# Substitutions in an antibody Fv against a HicB-like antitoxin

The target is a bacterial HicB-like antitoxin domain-containing protein.

Target sequence: MVYKVALFASEEGYSVQVPGLPGCCSQGATEAEALDNIADAIREYLEVAAELAEEAQAELREVEVEA

Starting heavy (HC) and light (LC) chains, each numbered sequentially: VH: QVQLVQSGAEVKKPGSSVKVSCKASGGSIIILPVSWVRQAPGQGLEWMGWIDPLDGMTNYAQKFQGRVIITADESSNTAYMELNSLKSEDTAVYYCAKADPSSYDGKYYIIGFPLDIWGQGTMVTVSS VL: DIVLTQTPLSLPVSLGDQASISCRSSQSLLRSKGYNFLHWYLQKPGQSPKLLIYKASNRASGVPDRFSGSGSGTDFTLKISRVEAEDLGVYFCSQVSYPLIQTFGAGTKLELK

A model of the two together, with the target as the first chain:
């Protein structure tokens, strides 16, 4: 699975955010580090979001999206 | 260090609207959502909603749905909260707030992290 | 929505006392990764709220170690081991859930007796 992400540079390093996943963010001293960290962030974000949706009494289903 | 500076106090008549600005400095407004929280005199904190400036996505508390509009302008590094059809009960201090990922030792940040950067507040008084 | 119930609403103290403030959530705030997404703020008179404790037990930068947070799931506690004058104000617990929905407790006013 490939996600498009938004990269931001600053004097303090790099941050990465994911369009459509509000509150999902990573950081790193280098671009490569920040990009590696966002992969972990996306995985954890989606797990937590699914958990919270179930607590709100949503029924979860899975749909495969073709590239 | 990101800082949030809000527009000045306002006095409004019932039925009118107010638009409060929240300008970021020392960092970009686009990094993580901006939340709006209000506090009536002598009362607690009440979440109003947020905007993600990255894509314009918003979420409003049910109490304010239909009356609040939260926007952001990346070029001016500023977020805005507009509240319409003002009533005396809307008299409050209005805060913008956001998380700053550089304030933590972690490598990434997901749902559930706190608001650690707050604007100074904007007093809005609605009087007849 | 998740409701946070703080007790007590008012806590009169003498300087040097230990203080303990409770926050109870209507739903578990414990996530499968072991996080509790519950935070504590202090609002001093005339000031904006300031983050004290995040994720139940982590002190924010610059917060003295006399502040500690504990608890998991639905029951959380903020303790101040020795109250100082600068600690007076209103303490709020809060949670952030999907999609970034925030809830605050009603506040606990820490004040001199």
């Amino acid at each position: 699975m490939v996600y498009k992400v938004a990269l931001f540079a600053s004097e303090e390093g790099y941050s990465v955010q994911v369009p459509g996943l509000p509150g999902c963010c990573s950081q790193g001293a280098t671009e490569a580090e920040a990009l590696d960290n966002i992969a972990d962030a996306i995985r954890e974000y989606l797990e937590v979001a699914a958990e919270l949706a179930e607590e709100a009494q949503a029924e979860l289903r899975e749909v495969e999206v073709e590239a | 260090q990101v800082q949030l500076v809000q527009s000045g106090a306002e006095v409004k008549k019932p039925g009118s609207s107010v638009k409060v600005s929240c300008k970021a400095s020392g960092g970009s407004i686009i990094i993580l959502p901006v939340s709006w929280v209000r506090q009536a005199p002598g009362q607690g904190l009440e979440w109003m909603g947020w905007i993600d400036p990255l894509d314009g996505m918003t979420n409003y508390a049910q109490k304010f749905q239909g009356r609040v509009i939260i926007t952001a302008d990346e070029s001016s590094n500023t977020a805005y909260m507009e509240l319409n059809s003002l009533k005396s009960e809307d008299t409050a201090v209005y805060y913008c707030a956001k998380a700053d990922p550089s304030s933590y030792d972690g490598k990434y940040y997901i749902i559930g992290f706190p608001l650690d950067i707050w604007g100074q507040g904007t007093m809005v008084t609605v009087s007849s | 929505d998740i409701v946070l119930t703080q007790t007590p609403l008012s806590l009169p103290v003498s300087l040097g006392d230990q203080a303990s403030i409770s926050c109870r959530s209507s739903q578990s705030l414990l996530r499968s990764k072991g996080y509790n997404f519950l935070h504590w703020y202090l609002q001093k008179p005339g000031q904006s709220p300031k983050l004290l404790i995040y994720k139940a037990s982590n002190r924010a930068s610059g917060v003295p170690d006399r502040f500690s947070g504990s608890g998991s799931g639905t029951d959380f506690t903020l303790k101040i081991s020795r109250v100082e004058a600068e600690d007076l104000g209103v303490y709020f617990c809060s949670q952030v859930s999907y999609p970034l929905i925030q809830t605050f407790g009603a506040g606990t006013k820490l004040e001199l007796k």

All structures and binding effects here come from computed models of the complex, not from measurements.

## HC p.Ile31Met/p.Asp55Ser/p.Tyr108Thr

Problem: HC Ile31 touches target Phe8, and HC Asp55 hydrogen-bonds to the Gly20 backbone (residues without HC or LC are the target's). HC Tyr108 lies against Ser26, Asp40, Ala41 and Glu44, hydrogen-bonding to the last. How do methionine, serine and threonine compare?

Solution: The design is computed to be unfavorable, so the starting sequence stays the incumbent. No reliable binding mode emerges. Threonine may be too short to span the tyrosine's site.

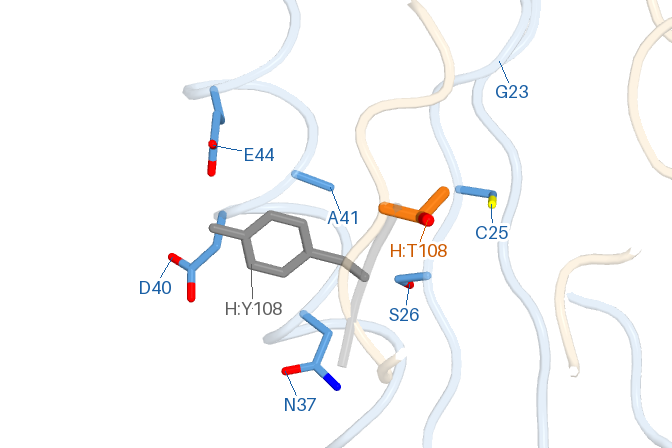
HC p.Tyr108Thr near target Ser26, Asp40, Ala41 and Glu44, with the old side chain gray, the new orange and the target blue. Throughout, dashed lines are the polar contacts of just the one model drawn; the text follows the consensus of the predictions, so the two can differ.

## HC p.Tyr109Met and LC p.Lys33Asn

Problem: HC Tyr109 touches Cys25 and pairs with its backbone. LC Lys33 contacts Glu44 and forms a salt bridge with Glu47. What do methionine and asparagine do here?

Solution: The pair is computed to be favorable and becomes the incumbent. HC Met109 keeps the backbone bond, LC Asn33 hydrogen-bonds to Glu44 and touches Val48, and HC Phe113 gains Gly23. A short amide may suit this helix better than a flexible lysine, though neither substitution is tested alone.

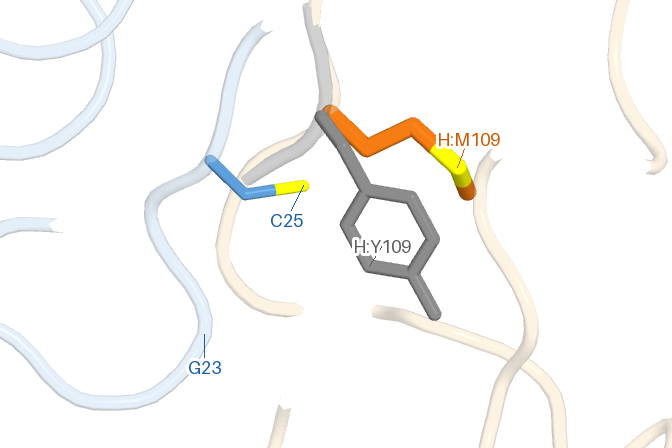
HC p.Tyr109Met beside target Gly23 and Cys25.

## HC p.Asp55Leu and LC p.Tyr98Trp/p.Leu100Ile

Problem: HC Asp55 bonds to Gly20, LC Tyr98 rests on Ala49 and Leu52, and LC Leu100 covers Pro22 and Gly23. How do leucine, tryptophan and isoleucine fare?

Solution: They are computed to be strongly unfavorable, with no dependable placement. Leucine cannot make aspartate's side-chain hydrogen bond, which may contribute.

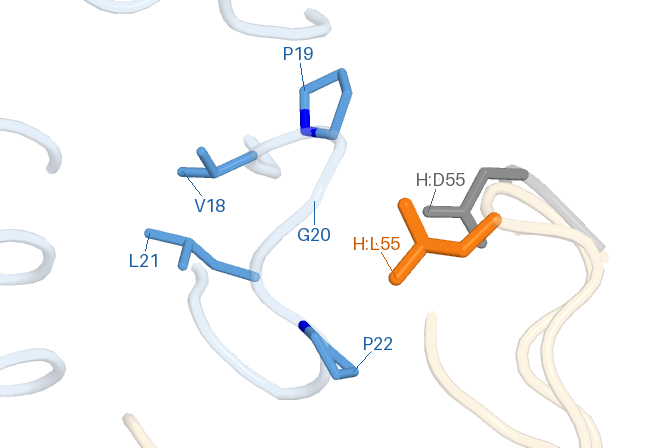
HC p.Asp55Leu near target Pro19, Gly20 and Pro22.

## HC p.Leu32Ile/p.Met109Ser and LC p.Tyr98Lys

Problem: HC Leu32 touches Gln17 and Cys25, its backbone bonding to Gln17. HC Met109 pairs with Cys25, and LC Tyr98 meets Ala49 and Leu52. What follows from isoleucine, serine and lysine?

Solution: The result is computed to be highly unfavorable, and the complex is too uncertain to read. Lysine's charge plausibly suits the nonpolar helix patch poorly.

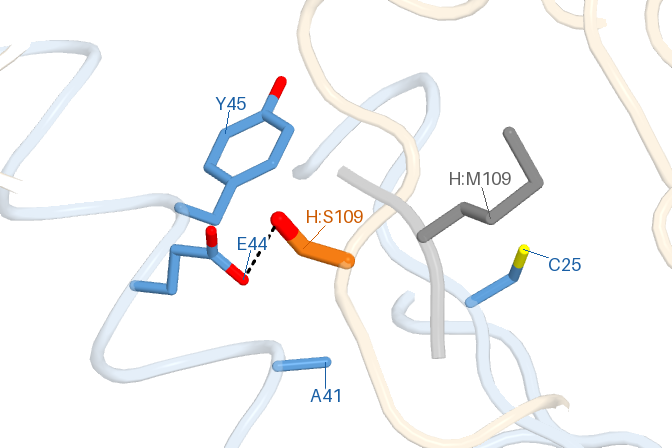
HC p.Met109Ser with target Cys25, Ala41, Glu44 and Tyr45.

## LC p.Ser32Pro/p.Leu100Arg

Problem: LC Ser32 hydrogen-bonds to Glu51 through both backbone and side chain, while LC Leu100 sits on Pro22 and Gly23. What happens with proline and arginine?

Solution: This pair is computed to be very unfavorable, without a trustworthy binding mode. Proline lacks both hydrogen-bond donors, and arginine brings charge to a nonpolar contact; either could matter.

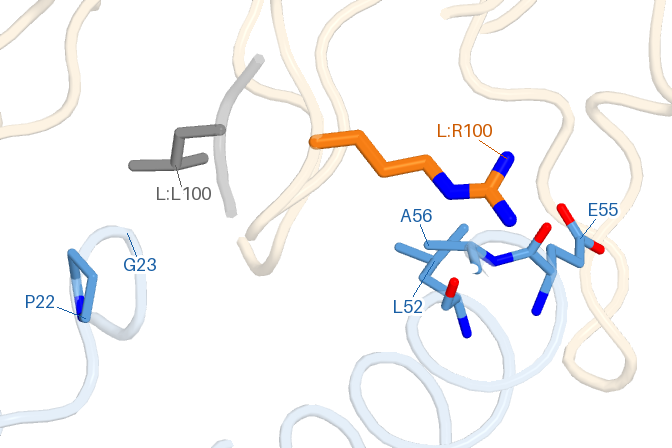
LC p.Leu100Arg, overlaid on the earlier design's pose, near target Pro22 and Gly23.

## HC p.Tyr108Leu/p.Ile110Tyr/p.Ile111Val

Problem: HC Tyr108 spans Ser26, Asp40, Ala41 and Glu44, and HC Ile110 contacts Ala41, Glu44, Tyr45 and Val48. HC Ile111 touches Tyr45, Val48, Ala49 and Leu52 and pairs with the Gly23 backbone. How do leucine, tyrosine and valine perform?

Solution: Together they are computed to be unfavorable. HC Leu108 keeps only Asp40, HC Tyr110 only bonds to the Gly23 backbone, and HC Val111 retains Tyr45 and Val48. The loop also loses two backbone bonds to Gln27, suggesting it is less well seated.

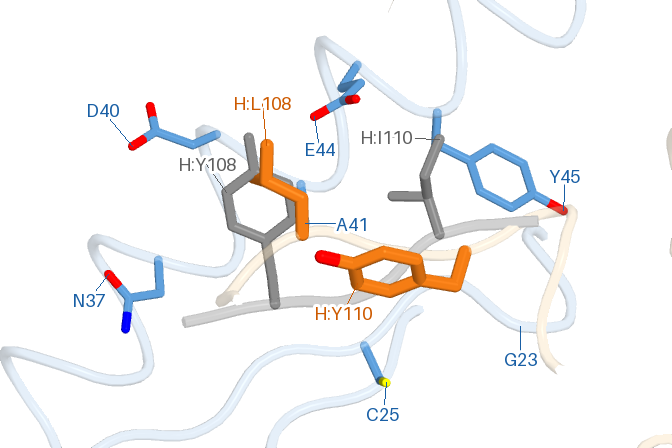
HC p.Tyr108Leu/p.Ile110Tyr near target Gly23, Asp40, Glu44 and Tyr45.

## HC p.Leu32Phe/p.Trp50Arg/p.Ser102Ile

Problem: HC Leu32 contacts Gln17 and Cys25, HC Trp50 lies on Pro22, and HC Ser102 grazes Gln27. What do phenylalanine, arginine and isoleucine offer?

Solution: The combination is computed to be unfavorable. HC Ile102 meets Ser26 and Gln27, but HC Phe32 and HC Arg50 make no lasting contact. Losing the leucine's fit and the aromatic cover on Pro22 probably outweighs the gain.

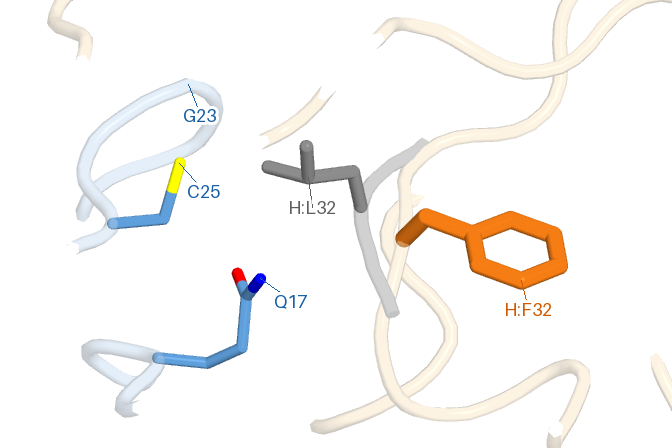
HC p.Leu32Phe beside target Gln17, Gly23 and Cys25.

## HC p.Asp52Gly/p.Tyr108Val and LC p.Leu100Ala

Problem: HC Asp52 brushes Pro22, HC Tyr108 reaches from Ser26 to Glu44, and LC Leu100 covers Pro22 and Gly23. What if they shrink to glycine, valine and alanine?

Solution: The change is computed to be strongly unfavorable, and no convincing complex forms. Too much contact surface may be gone.

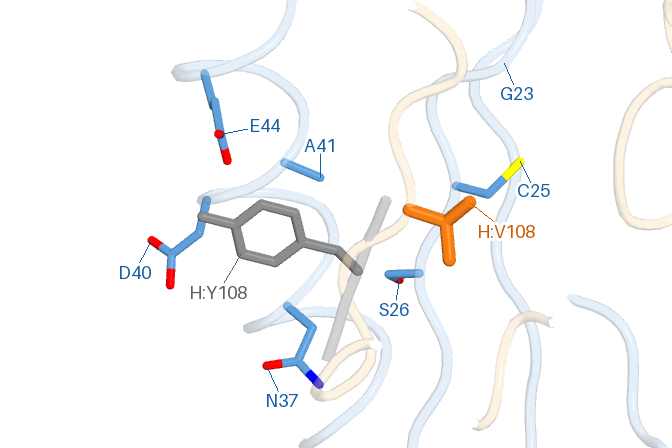
HC p.Tyr108Val near target Ser26, Asp40, Ala41 and Glu44.

## HC p.Leu32Gly and LC p.Phe37Ser

Problem: HC Leu32 rests on Gln17 and Cys25, and LC Phe37 on Val48. How do glycine and serine compare?

Solution: These substitutions are computed to be unfavorable. HC Gly32 keeps only the backbone bond to Gln17, and LC Ser37 loses steady contact. The missing nonpolar packing is a likely cause.

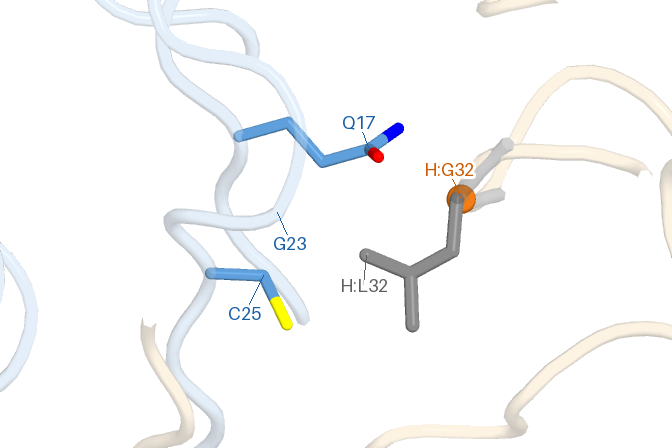
HC p.Leu32Gly with target Gln17, Gly23 and Cys25.

## HC p.Ile111Val/p.Phe113Tyr and LC p.Ser97Val

Problem: HC Ile111 bonds to Gly23 and lines the helix from Tyr45 to Leu52. HC Phe113 touches Gly23 and Cys25, and LC Ser97 skims Leu52. What comes of two valines and a tyrosine?

Solution: The trio is computed to be unfavorable. HC Val111 holds just Tyr45 and Val48, and the other two make no stable contact. The added hydroxyl on HC Tyr113 may fit poorly.

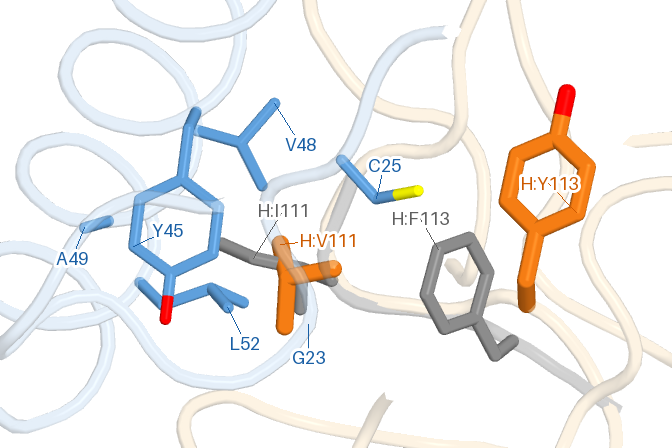
HC p.Ile111Val/p.Phe113Tyr near target Gly23, Cys25, Tyr45 and Val48.

## HC p.Ile31Val/p.Leu32Lys and LC p.Asn33Leu

Problem: HC Ile31 touches Phe8, HC Leu32 meets Gln17 and Cys25, and LC Asn33 contacts Val48 and bonds to Glu44. How do valine, lysine and leucine fare?

Solution: The outcome is computed to be very unfavorable, leaving the binder's position unresolved. A charge near Cys25 or the loss of the amide facing Glu44 could be responsible.

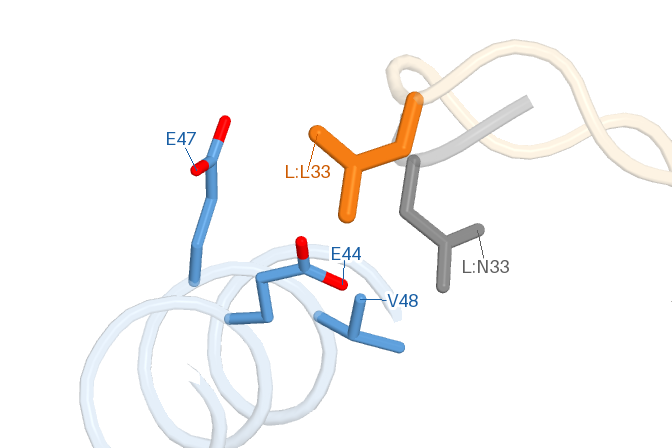
LC p.Asn33Leu beside target Glu44, Glu47 and Val48.

## HC p.Leu54Val/p.Lys107Asp/p.Phe113Trp

Problem: HC Leu54 touches Phe8, Gln17 and Pro19. HC Lys107 contacts Asn37 and pairs with the Gln27 backbone, and HC Phe113 meets Gly23 and Cys25. What changes with valine, aspartate and tryptophan?

Solution: The set is computed to be unfavorable. HC Val54 keeps only Pro19, HC Asp107 preserves both contacts, and HC Trp113 bonds to the Gly23 backbone but leaves Cys25. Valine's short reach may cost, as may extra negative charge against an acidic target.

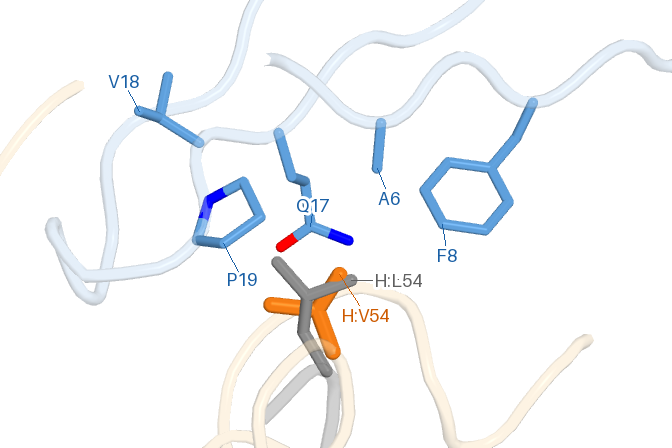
HC p.Leu54Val near target Phe8, Gln17 and Pro19.

## HC p.Ile30Leu/p.Asp105Ser and LC p.Ser32Val

Problem: HC Ile30 touches Phe8 and bonds to Gln17 through its backbone. HC Asp105 has no steady partner, and LC Ser32 bonds twice to Glu51. What do leucine, serine and valine bring?

Solution: This design is computed to be favorable and takes over as incumbent. HC Leu30 keeps both contacts, and HC Ser105 remains unengaged. LC Val32 retains the backbone bond while nestling against Glu47, Val48 and Glu51. That packing, or one fewer negative charge, may explain the gain.

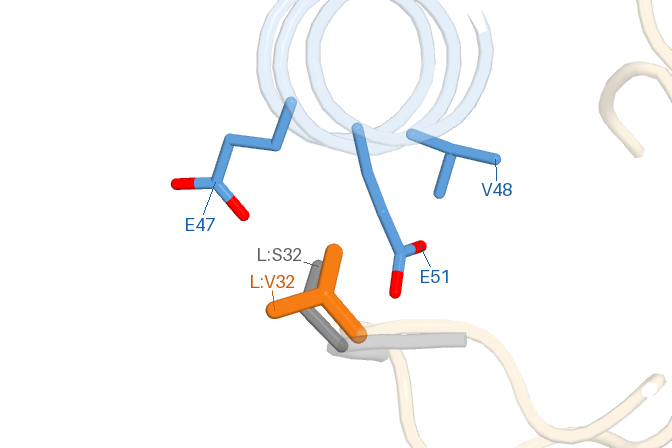
LC p.Ser32Val with target Glu47, Val48 and Glu51.

## HC p.Met57Ser/p.Ile110Val/p.Phe113Ser

Problem: HC Met57 covers Gly20 and Pro22, HC Ile110 touches Cys24, Ala41, Glu44, Tyr45 and Val48, and HC Phe113 meets Gly23. How do two serines and a valine perform?

Solution: They are computed to be unfavorable. Neither serine holds a contact, and HC Val110 loses Cys24 and Val48. Uncovering the Gly20–Gly23 loop is a plausible reason.

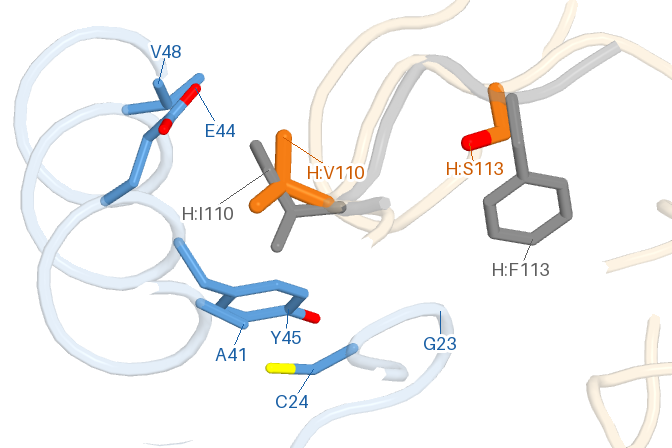
HC p.Ile110Val/p.Phe113Ser near target Gly23, Cys24 and Val48.

## HC p.Ile31Leu and LC p.Tyr98Leu

Problem: HC Ile31 rests on Phe8, and LC Tyr98 now touches Tyr45, Ala49 and Leu52. What if both become leucine?

Solution: The exchange is computed to be unfavorable. HC Leu31 still meets Phe8, while LC Leu98 loses Tyr45. Tyrosine's shape may suit this patch better.

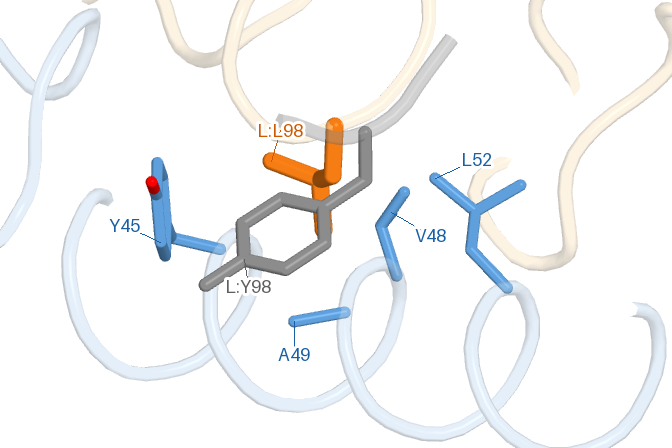
LC p.Tyr98Leu beside target Tyr45, Ala49 and Leu52.

## HC p.Pro101Ile/p.Ile110Thr/p.Ile111Pro

Problem: HC Pro101 touches Cys25, and HC Ile110 contacts Cys24 and the helix from Ala41 to Val48. HC Ile111 bonds to Gly23 and meets Tyr45, Val48 and Ala49. What follows from isoleucine, threonine and proline?

Solution: All three together are computed to be favorable, giving a new incumbent. HC Ile101 runs along Cys25, Ser26 and Gln27, with a backbone bond to Gln27, and HC Pro33 gains Pro22 and Gly23. HC Thr110 only grazes Glu44, while HC Pro111 touches Glu44 and Val48. Better strand contact may outweigh the reduced helix packing.

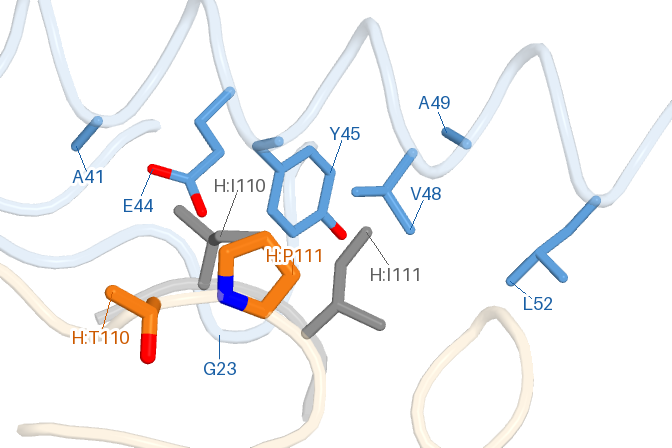
HC p.Ile110Thr/p.Ile111Pro near target Glu44, Tyr45 and Val48.

## What this target wants from a binder

The best design carries HC p.Ile30Leu/p.Pro101Ile/p.Asp105Ser/p.Tyr109Met/p.Ile110Thr/p.Ile111Pro and LC p.Ser32Val/p.Lys33Asn. It is computed to be far more favorable than the start, with moderate confidence in its interface.

Final sequences: VH: QVQLVQSGAEVKKPGSSVKVSCKASGGSILILPVSWVRQAPGQGLEWMGWIDPLDGMTNYAQKFQGRVIITADESSNTAYMELNSLKSEDTAVYYCAKADISSYSGKYMTPGFPLDIWGQGTMVTVSS VL: DIVLTQTPLSLPVSLGDQASISCRSSQSLLRVNGYNFLHWYLQKPGQSPKLLIYKASNRASGVPDRFSGSGSGTDFTLKISRVEAEDLGVYFCSQVSYPLIQTFGAGTKLELK

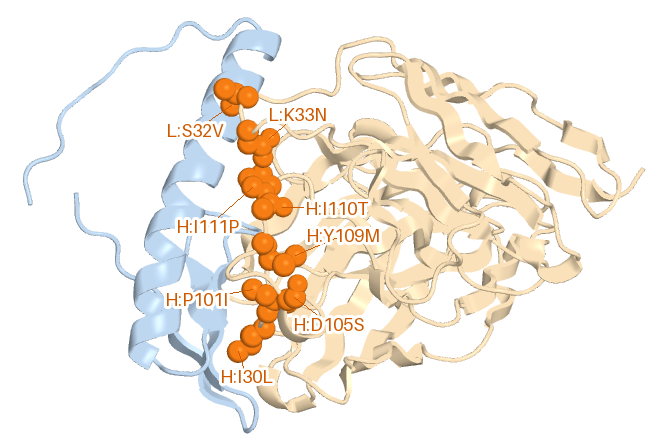
The final complex, with the target pale blue, the binder pale orange and side chains that differ from the start as orange spheres.

Because substitutions always come in groups, single-position preferences are inferences. Along the target's strands, the predictions favor backbone hydrogen bonds to Gln17, Cys25 and Gln27, supported by aliphatic side chains at HC 30, 31, 32, 54 and 101. Around the Gly20–Gly23 loop, they favor nonpolar cover from HC Trp50, HC Met57, HC Phe113 and LC Leu100, plus the hydrogen bond from HC Asp55.

On the helix, they favor HC Tyr108 and LC Asn33 bonding to Glu44, LC Val32 and LC Phe37 against Val48, and LC Tyr98 over Tyr45, Ala49 and Leu52. They argue against shrinking HC Tyr108, replacing HC Leu32, or putting charged or tiny side chains at LC 100 and the other nonpolar contacts around Pro22.